# Nanobody substitutions against a DUF2251 domain-containing protein

The target is a DUF2251 domain-containing protein from Bacillota.

Target sequence: MMTKNHESKKELNNFLIDAISPDERWLVIFEDDGETGYLYFCSYNSDNQKYKILDHLWIYNQIKPAIQECNFVNIVWSHDSTKVCLVVDGECWGILDIKIKRKLAAPRKENSIKTIERIKWDNGLTRSDGDELRTI

Starting nanobody, numbered sequentially rather than by an antibody scheme: QVQLQESGGGLVQAGGSLRLSCAASGTSGTPGAMGWYRQAPGKERELVAGILLHGRAKYADSVKSRFTISRDNAKNTVYLQMNSLKPEDTAVYYCAASVILGGRRAYWGQGTQVTVSS

Folding the sequences together gives this model.
Amino acid sequence: MMTKNHESKKELNNFLIDAISPDERWLVIFEDDGETGYLYFCSYNSDNQKYKILDHLWIYNQIKPAIQECNFVNIVWSHDSTKVCLVVDGECWGILDIKIKRKLAAPRKENSIKTIERIKWDNGLTRSDGDELRTI
Amino acid sequence: QVQLQESGGGLVQAGGSLRLSCAASGTSGTPGAMGWYRQAPGKERELVAGILLHGRAKYADSVKSRFTISRDNAKNTVYLQMNSLKPEDTAVYYCAASVILGGRRAYWGQGTQVTVSS
């Protein structure tokens, strides 16, 4: 009778999701250790299912509610495999644009994340978008 | 099939040091978060230290400043350097690692005994 030992220990759970790009060349991993969330951008070899970490993007430190309490957390690739976003409860919290080699996180303010406008996702990222979205 | 193999446990006097190692095999690449948990007799398993894919570490309050977690991604291995050991650190220490490419699943090692005598 071991059913009560699951799910109740939120501080012990790491959160991890991943998504392979539609063209199967890339892998993105989102990882949260109970406090800090990161996206990792990886090369992916579909022949042997191996990957290598090429870069990462810091998304947040200490969010409210905790990521485990969010309703939807997904990695969403554009159909052409050039862009990928971390989407949390309908909001884009981080973008990797592979074509122009840019990465953007939502601006940070305390434990709050500002959303990235849908228009920037739909129209792609530019060089100035990357600079604007990176918080100094 | 992912396998985690712990080593480095043993008997040590209070104030002494041990280094635990955990090697992961059967993964598609570097595991995600890795960490160490411990369980003393009659107690629940508790997190000791965790380390993210890129090396950011997290520690239980009871071991901060005394324990250091690190990882070698080329060897898919995580280490726990335990200094200034106390009798209350006595427990079975378990390695855990998150699976990448296959949903949210953690794998656990068999555990290694650490005994700290006073």

Nothing here has been measured: all structures and effects on binding are computed predictions.

## L101I

The binder's CDR3 residue Leu101 packs against target Ile20, Leu27, Tyr44 and Tyr51, and its backbone hydrogen-bonds to Asp18. If the starting design acquires L101I, which way does predicted binding move?

Downward, most likely. The model finds no reliable pose, so contacts cannot explain the loss. Isoleucine branches closer to the backbone and may fit this hydrophobic patch poorly.

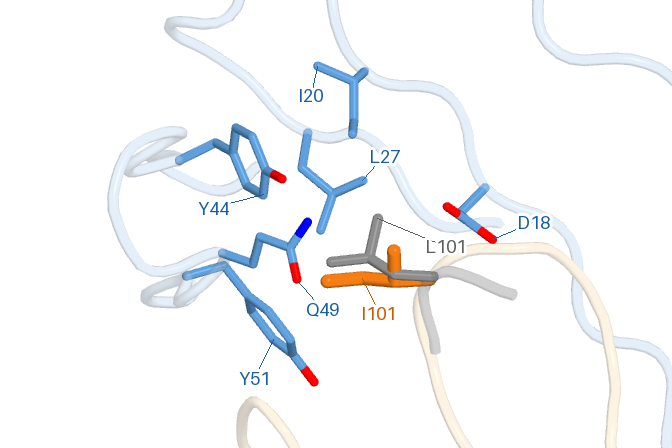
L101I near target Ile20, Leu27, Tyr44 and Tyr51, with the old side chain gray, the new one orange and target residues blue. Here and below, any dashes link polar atoms that lie close in one sampled model; a bond that most other predictions lack is treated as absent in the text.

## S28Y + H54S + R104S

Binder Ser28 (CDR1) touches target Gln49 and Tyr51, His54 (CDR2) hydrogen-bonds to Tyr38 and Tyr40, and Arg104 (CDR3) rests on Phe15. Would this variant be preferred over the current lead, still the starting design?

No, the lead is predicted to bind far better. No dependable pose emerges, and this step cannot assign blame to any one substitution.

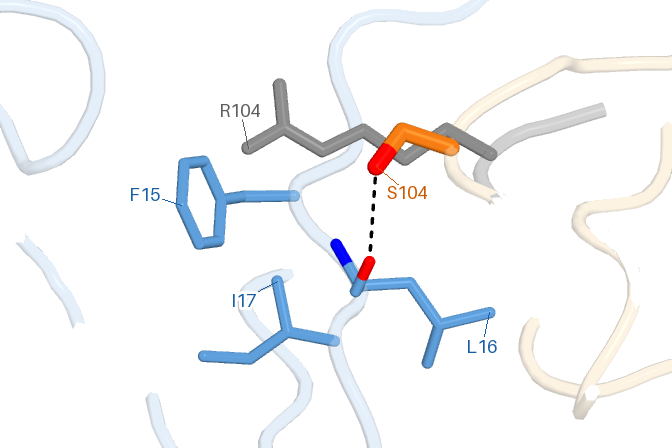
R104S beside target Phe15, Leu16 and Ile17.

## S28A

Binder Ser28 hydrogen-bonds to the backbone of target Gln49 and lies against Tyr51. With S28A, would the binder hold on more firmly?

No, about as firmly as before in the model, so serine stays. Alanine loses the hydrogen bond but still meets Tyr51, suggesting that the hydroxyl contributes little.

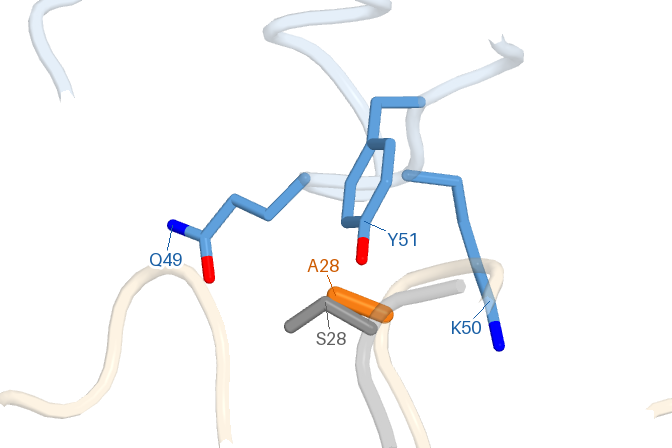
S28A near target Gln49, Lys50 and Tyr51.

## H54S

Binder His54 both packs against and hydrogen-bonds to target Tyr38 and Tyr40. What is the call on H54S alone: keep, cut or indifferent?

Keep; predicted binding improves, and this becomes the current lead. The pose shifts. Ser54 hydrogen-bonds to target Asp33, bonds through its backbone to Glu31 and Tyr40, and still touches Tyr38. A small polar side chain probably lets CDR2 settle against this acidic patch.

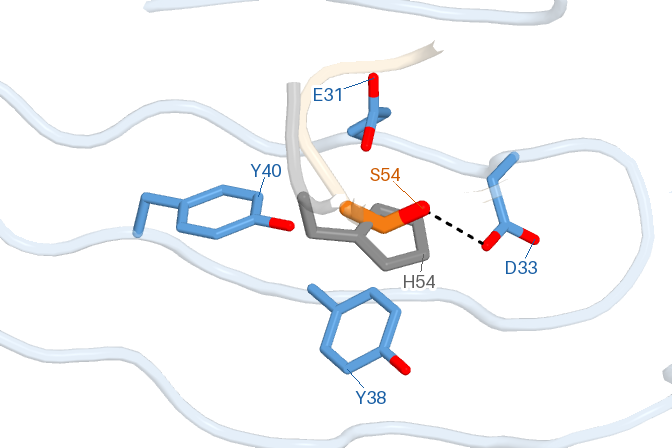
H54S among target Glu31, Asp33, Tyr38 and Tyr40, with the old binder laid onto the new pose.

## L101R

Binder Leu101 still lies against target Ile20, Leu27, Tyr44 and Tyr51. If the current lead acquires L101R, where does binding go?

Downward, the model predicts. Arginine forms a salt bridge with target Asp18 and keeps Ile20, but leaves Leu27 and both tyrosines. The charge pair apparently cannot repay the lost hydrophobic packing.

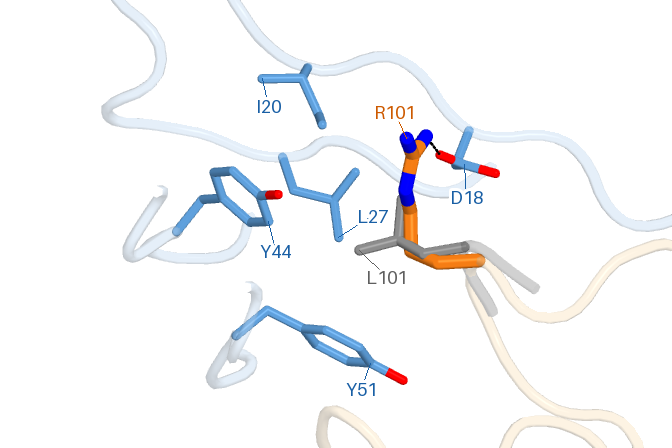
L101R near target Asp18, Ile20, Leu27, Tyr44 and Tyr51.

## L101V

Valine offers a shorter hydrophobic side chain for the patch that binder Leu101 covers. Would L101V be preferred over the current lead?

No, the lead has far better predicted binding. Valine reaches target Leu27 and Tyr51 but misses Ile20 and Tyr44, and several hydrogen bonds elsewhere disappear. With isoleucine and arginine also falling short, leucine's particular shape seems to matter in this pose.

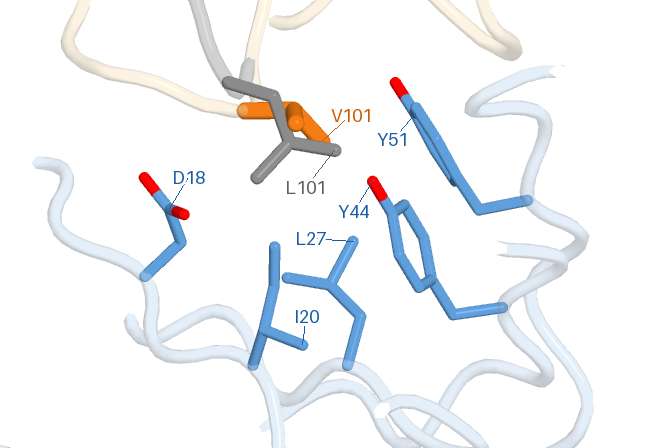
L101V near target Ile20, Leu27, Tyr44 and Tyr51.

## L52F

In CDR2, binder Leu52 now packs only against target Asp33. Would L52F give a firmer hold?

Yes, a firmer one is predicted, and it is carried forward. Phenylalanine spans target Leu12, Asn14, Glu31 and Asp33, while the binder's framework Leu47 also meets Leu12. The ring likely fills space that leucine leaves open, outweighing some hydrogen bonds lost elsewhere.

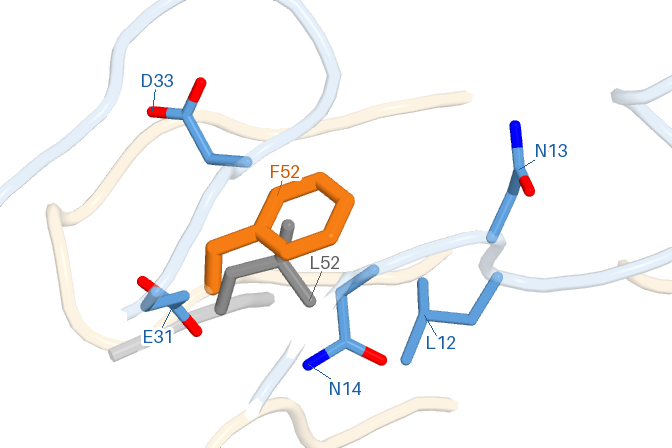
L52F among target Leu12, Asn14, Glu31 and Asp33.

## T30I

The binder's CDR1 residue Thr30 hydrogen-bonds through its backbone to target Tyr51. Is T30I one to keep, to cut or to regard with indifference?

Indifference; computed binding is flat, and threonine remains. Isoleucine preserves the backbone bond and adds contact with target Ile53, which seems to be worth little.

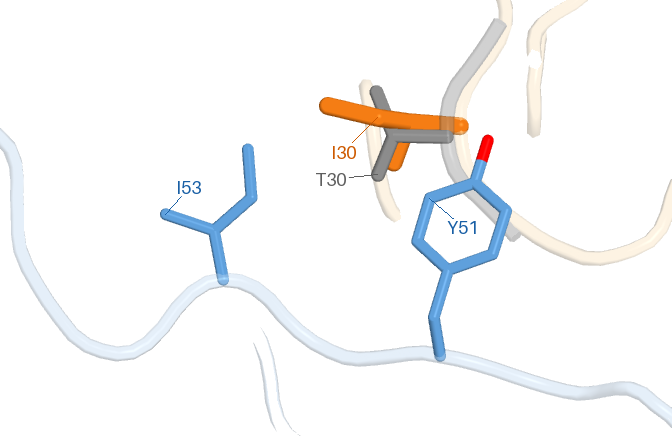
T30I beside target Tyr51 and Ile53.

## A33P

Binder Ala33, in CDR1, rests on target Leu12. If the current lead takes on A33P, which direction does binding move?

Upward, according to the model, so proline joins the lead. It contacts target Leu12 and Asn13, while binder Arg56 and Lys58 gain salt bridges with target Glu7. Proline restricts the backbone and may steady CDR1 in a useful shape.

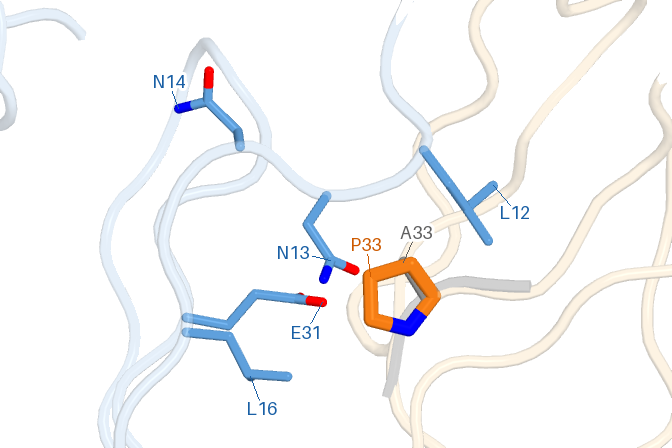
A33P near target Leu12, Asn13 and Leu16.

## G29Q + S98A + I100L

Binder Gly29 (CDR1) grazes target Tyr51. In CDR3, Ser98 hydrogen-bonds to target Asn13, and Ile100 packs against Leu16, Asp18, Ile29 and Tyr51. Would this combination be favored over the current lead?

No, the lead is expected to bind far better. Binder Gln29 leans on Tyr51 and Leu100 keeps isoleucine's partners, but Ala98 loses the Asn13 bond. CDR1 also loses hydrogen bonds to target Gln49, Lys50 and Tyr51. That loosened grip on the strand may be the cost, though no single substitution is isolated.

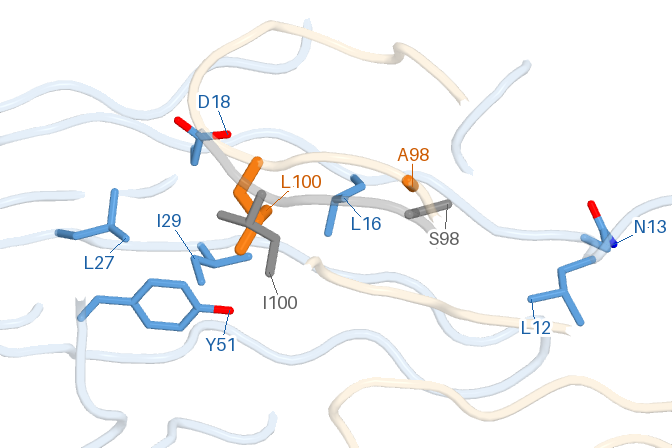
I100L and S98A near target Asn13, Leu16, Asp18, Ile29 and Tyr51.

## S28I + S98L + R104W

Binder Ser28 hydrogen-bonds to the backbones of target Gln49 and Tyr51, Ser98 bonds to Asn13, and Arg104 packs on Leu16 and bonds to its backbone. With these substitutions, would the binder grip more firmly?

Yes, more firmly in the prediction, and all three enter the lead. Trp104 covers target Leu16 and Ile29 and hydrogen-bonds to Asp18, while Leu98 packs against Leu12 and Asn13. Ile28 makes only glancing contact, but binder Gly26 and Gly29 form new backbone bonds to target Lys50, and Gly29 to Asn48, as other CDR1 bonds lapse. Added hydrophobic burial plausibly helps, but the credit belongs to the set.

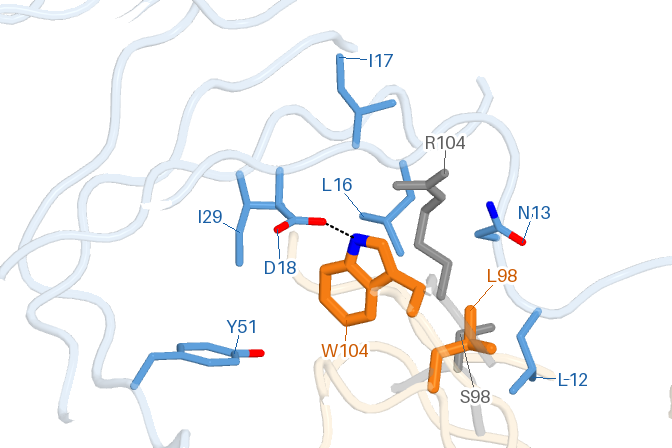
R104W and S98L near target Leu12, Asn13, Leu16, Asp18 and Ile29.

## P33S

Binder Pro33 now sits against target Leu16. What is the verdict on P33S: keep, cut or indifferent?

Cut; predicted binding worsens greatly. Serine touches target Leu12 instead, and binder Gly26 and Gly29 lose their backbone bonds to the target. Since proline also outperforms alanine, its rigidity probably helps organize CDR1.

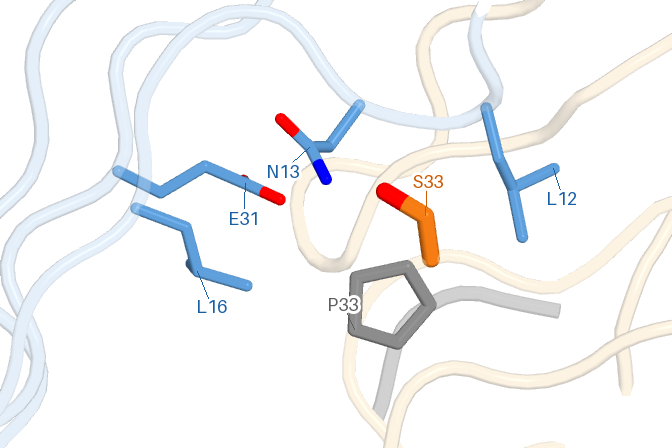
P33S near target Leu12, Asn13 and Leu16.

## F52W

Binder Phe52 packs against target Asn13, Asn14, Glu31 and Asp33. Should the current lead acquire F52W, which way would binding shift?

Downward, by the model's estimate. Tryptophan retains those partners except Asn14, and nearby binder Ser54 and Lys58 lose packing on target Asp33 and Leu12, respectively. The site seems sized for phenylalanine, with leucine too small and tryptophan too bulky.

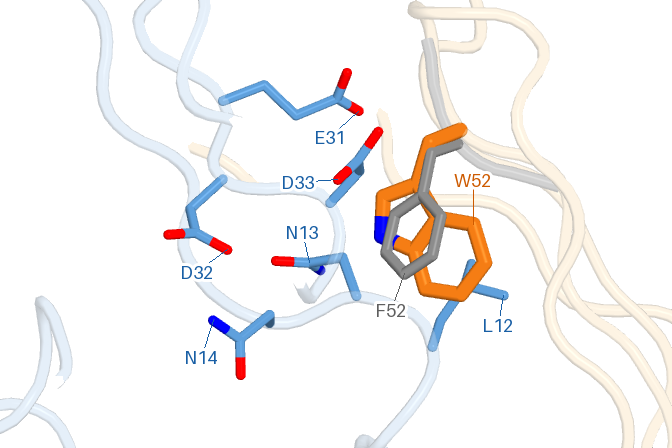
F52W among target Asn13, Asn14, Glu31 and Asp33.

## I28T + G32F + G102I

In CDR1, binder Ile28 brushes target Asn48, Gln49 and Lys50, and Gly32 brushes Tyr51. The backbone of CDR3 Gly102 hydrogen-bonds to target Gln49. Would this variant be preferred over the current lead?

No, the lead is far ahead in predicted binding. The pose shifts, and Thr28 bonds to the backbones of target Gln49 and Tyr51. However, Phe32 hardly engages, Ile102 has no stable contact, and binder Gly26 and Gly29 lose their backbone bonds. Replacing glycines with bulky residues may distort the loops, but the individual effects cannot be separated.

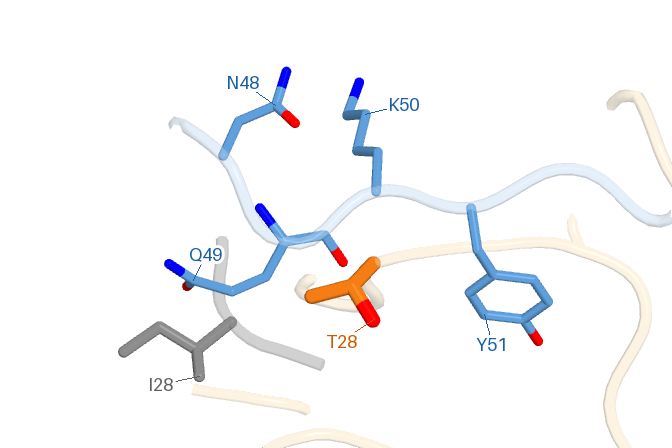
I28T near target Asn48, Gln49, Lys50 and Tyr51, with the old binder laid onto the new pose.

## L53A

The binder's CDR2 residue Leu53 packs against target Ile29, Glu31 and Tyr40, and its backbone hydrogen-bonds to Glu31. Would L53A tighten the hold?

No, the modelled hold is much weaker. Alanine keeps the backbone bond and Tyr40 but no longer packs against Ile29 or Glu31. Leucine's nonpolar bulk probably anchors CDR2 on these strands.

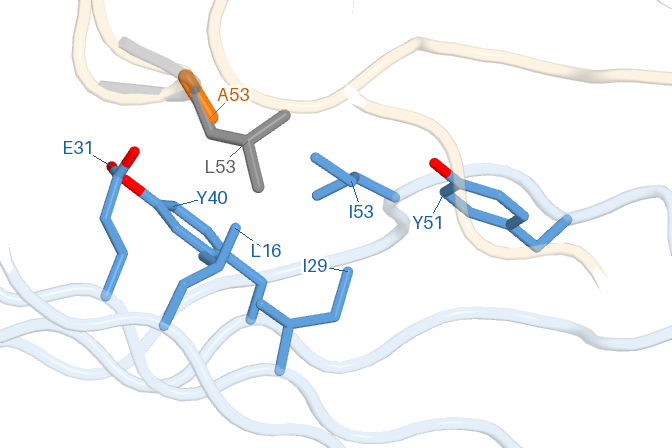
L53A near target Ile29, Glu31 and Tyr40.

## What this target wants from a binder

The best design carries S28I + A33P + L52F + H54S + S98L + R104W and is predicted to bind far better than the start, with a confidently modelled interface.

Final sequence: QVQLQESGGGLVQAGGSLRLSCAASGTIGTPGPMGWYRQAPGKERELVAGIFLSGRAKYADSVKSRFTISRDNAKNTVYLQMNSLKPEDTAVYYCAALVILGGWRAYWGQGTQVTVSS

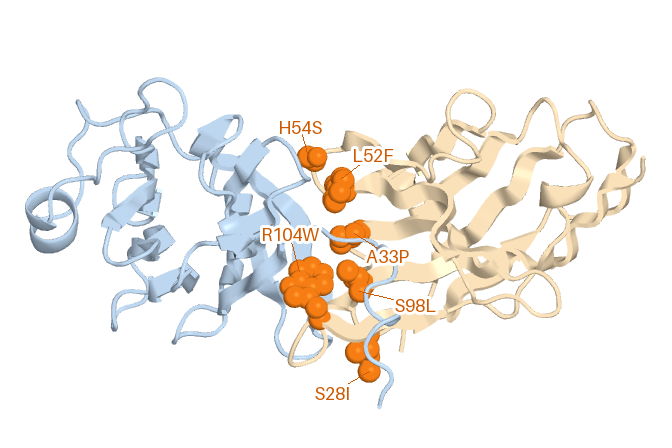
The final complex, with the target pale blue, the binder pale orange and side chains that differ from the start as orange spheres.

The predictions favor hydrophobic cover over the target's strands. Binder Leu53, Ile100 and Trp104 converge on target Ile29, with Ile100 also reaching Leu27 and Tyr51, and Trp104 reaching Leu16 and Asp18. Binder Leu98 meets the target loop at Leu12 and Asn13, although neither Leu98 nor Trp104 is tested alone. Leucine beats every alternative tried at binder position 101, but those comparisons come from earlier poses; in the final complex it packs only on target Gln49.

Near target Glu31 and Asp33, the model prefers phenylalanine at binder position 52 and a small, polar serine at 54. In CDR1 it favors proline at 33 and backbone hydrogen bonds to the target stretch from Asn48 to Tyr51, while alanine at 28 and isoleucine at 30 make little difference when tried.

The predictions argue against shrinking binder Leu53, enlarging Phe52, giving up Pro33 or trading hydrophobic packing for a salt bridge at 101. Replacing the binder's glycines at 29, 32 and 102 also calls for caution, though that evidence comes only from combined substitutions.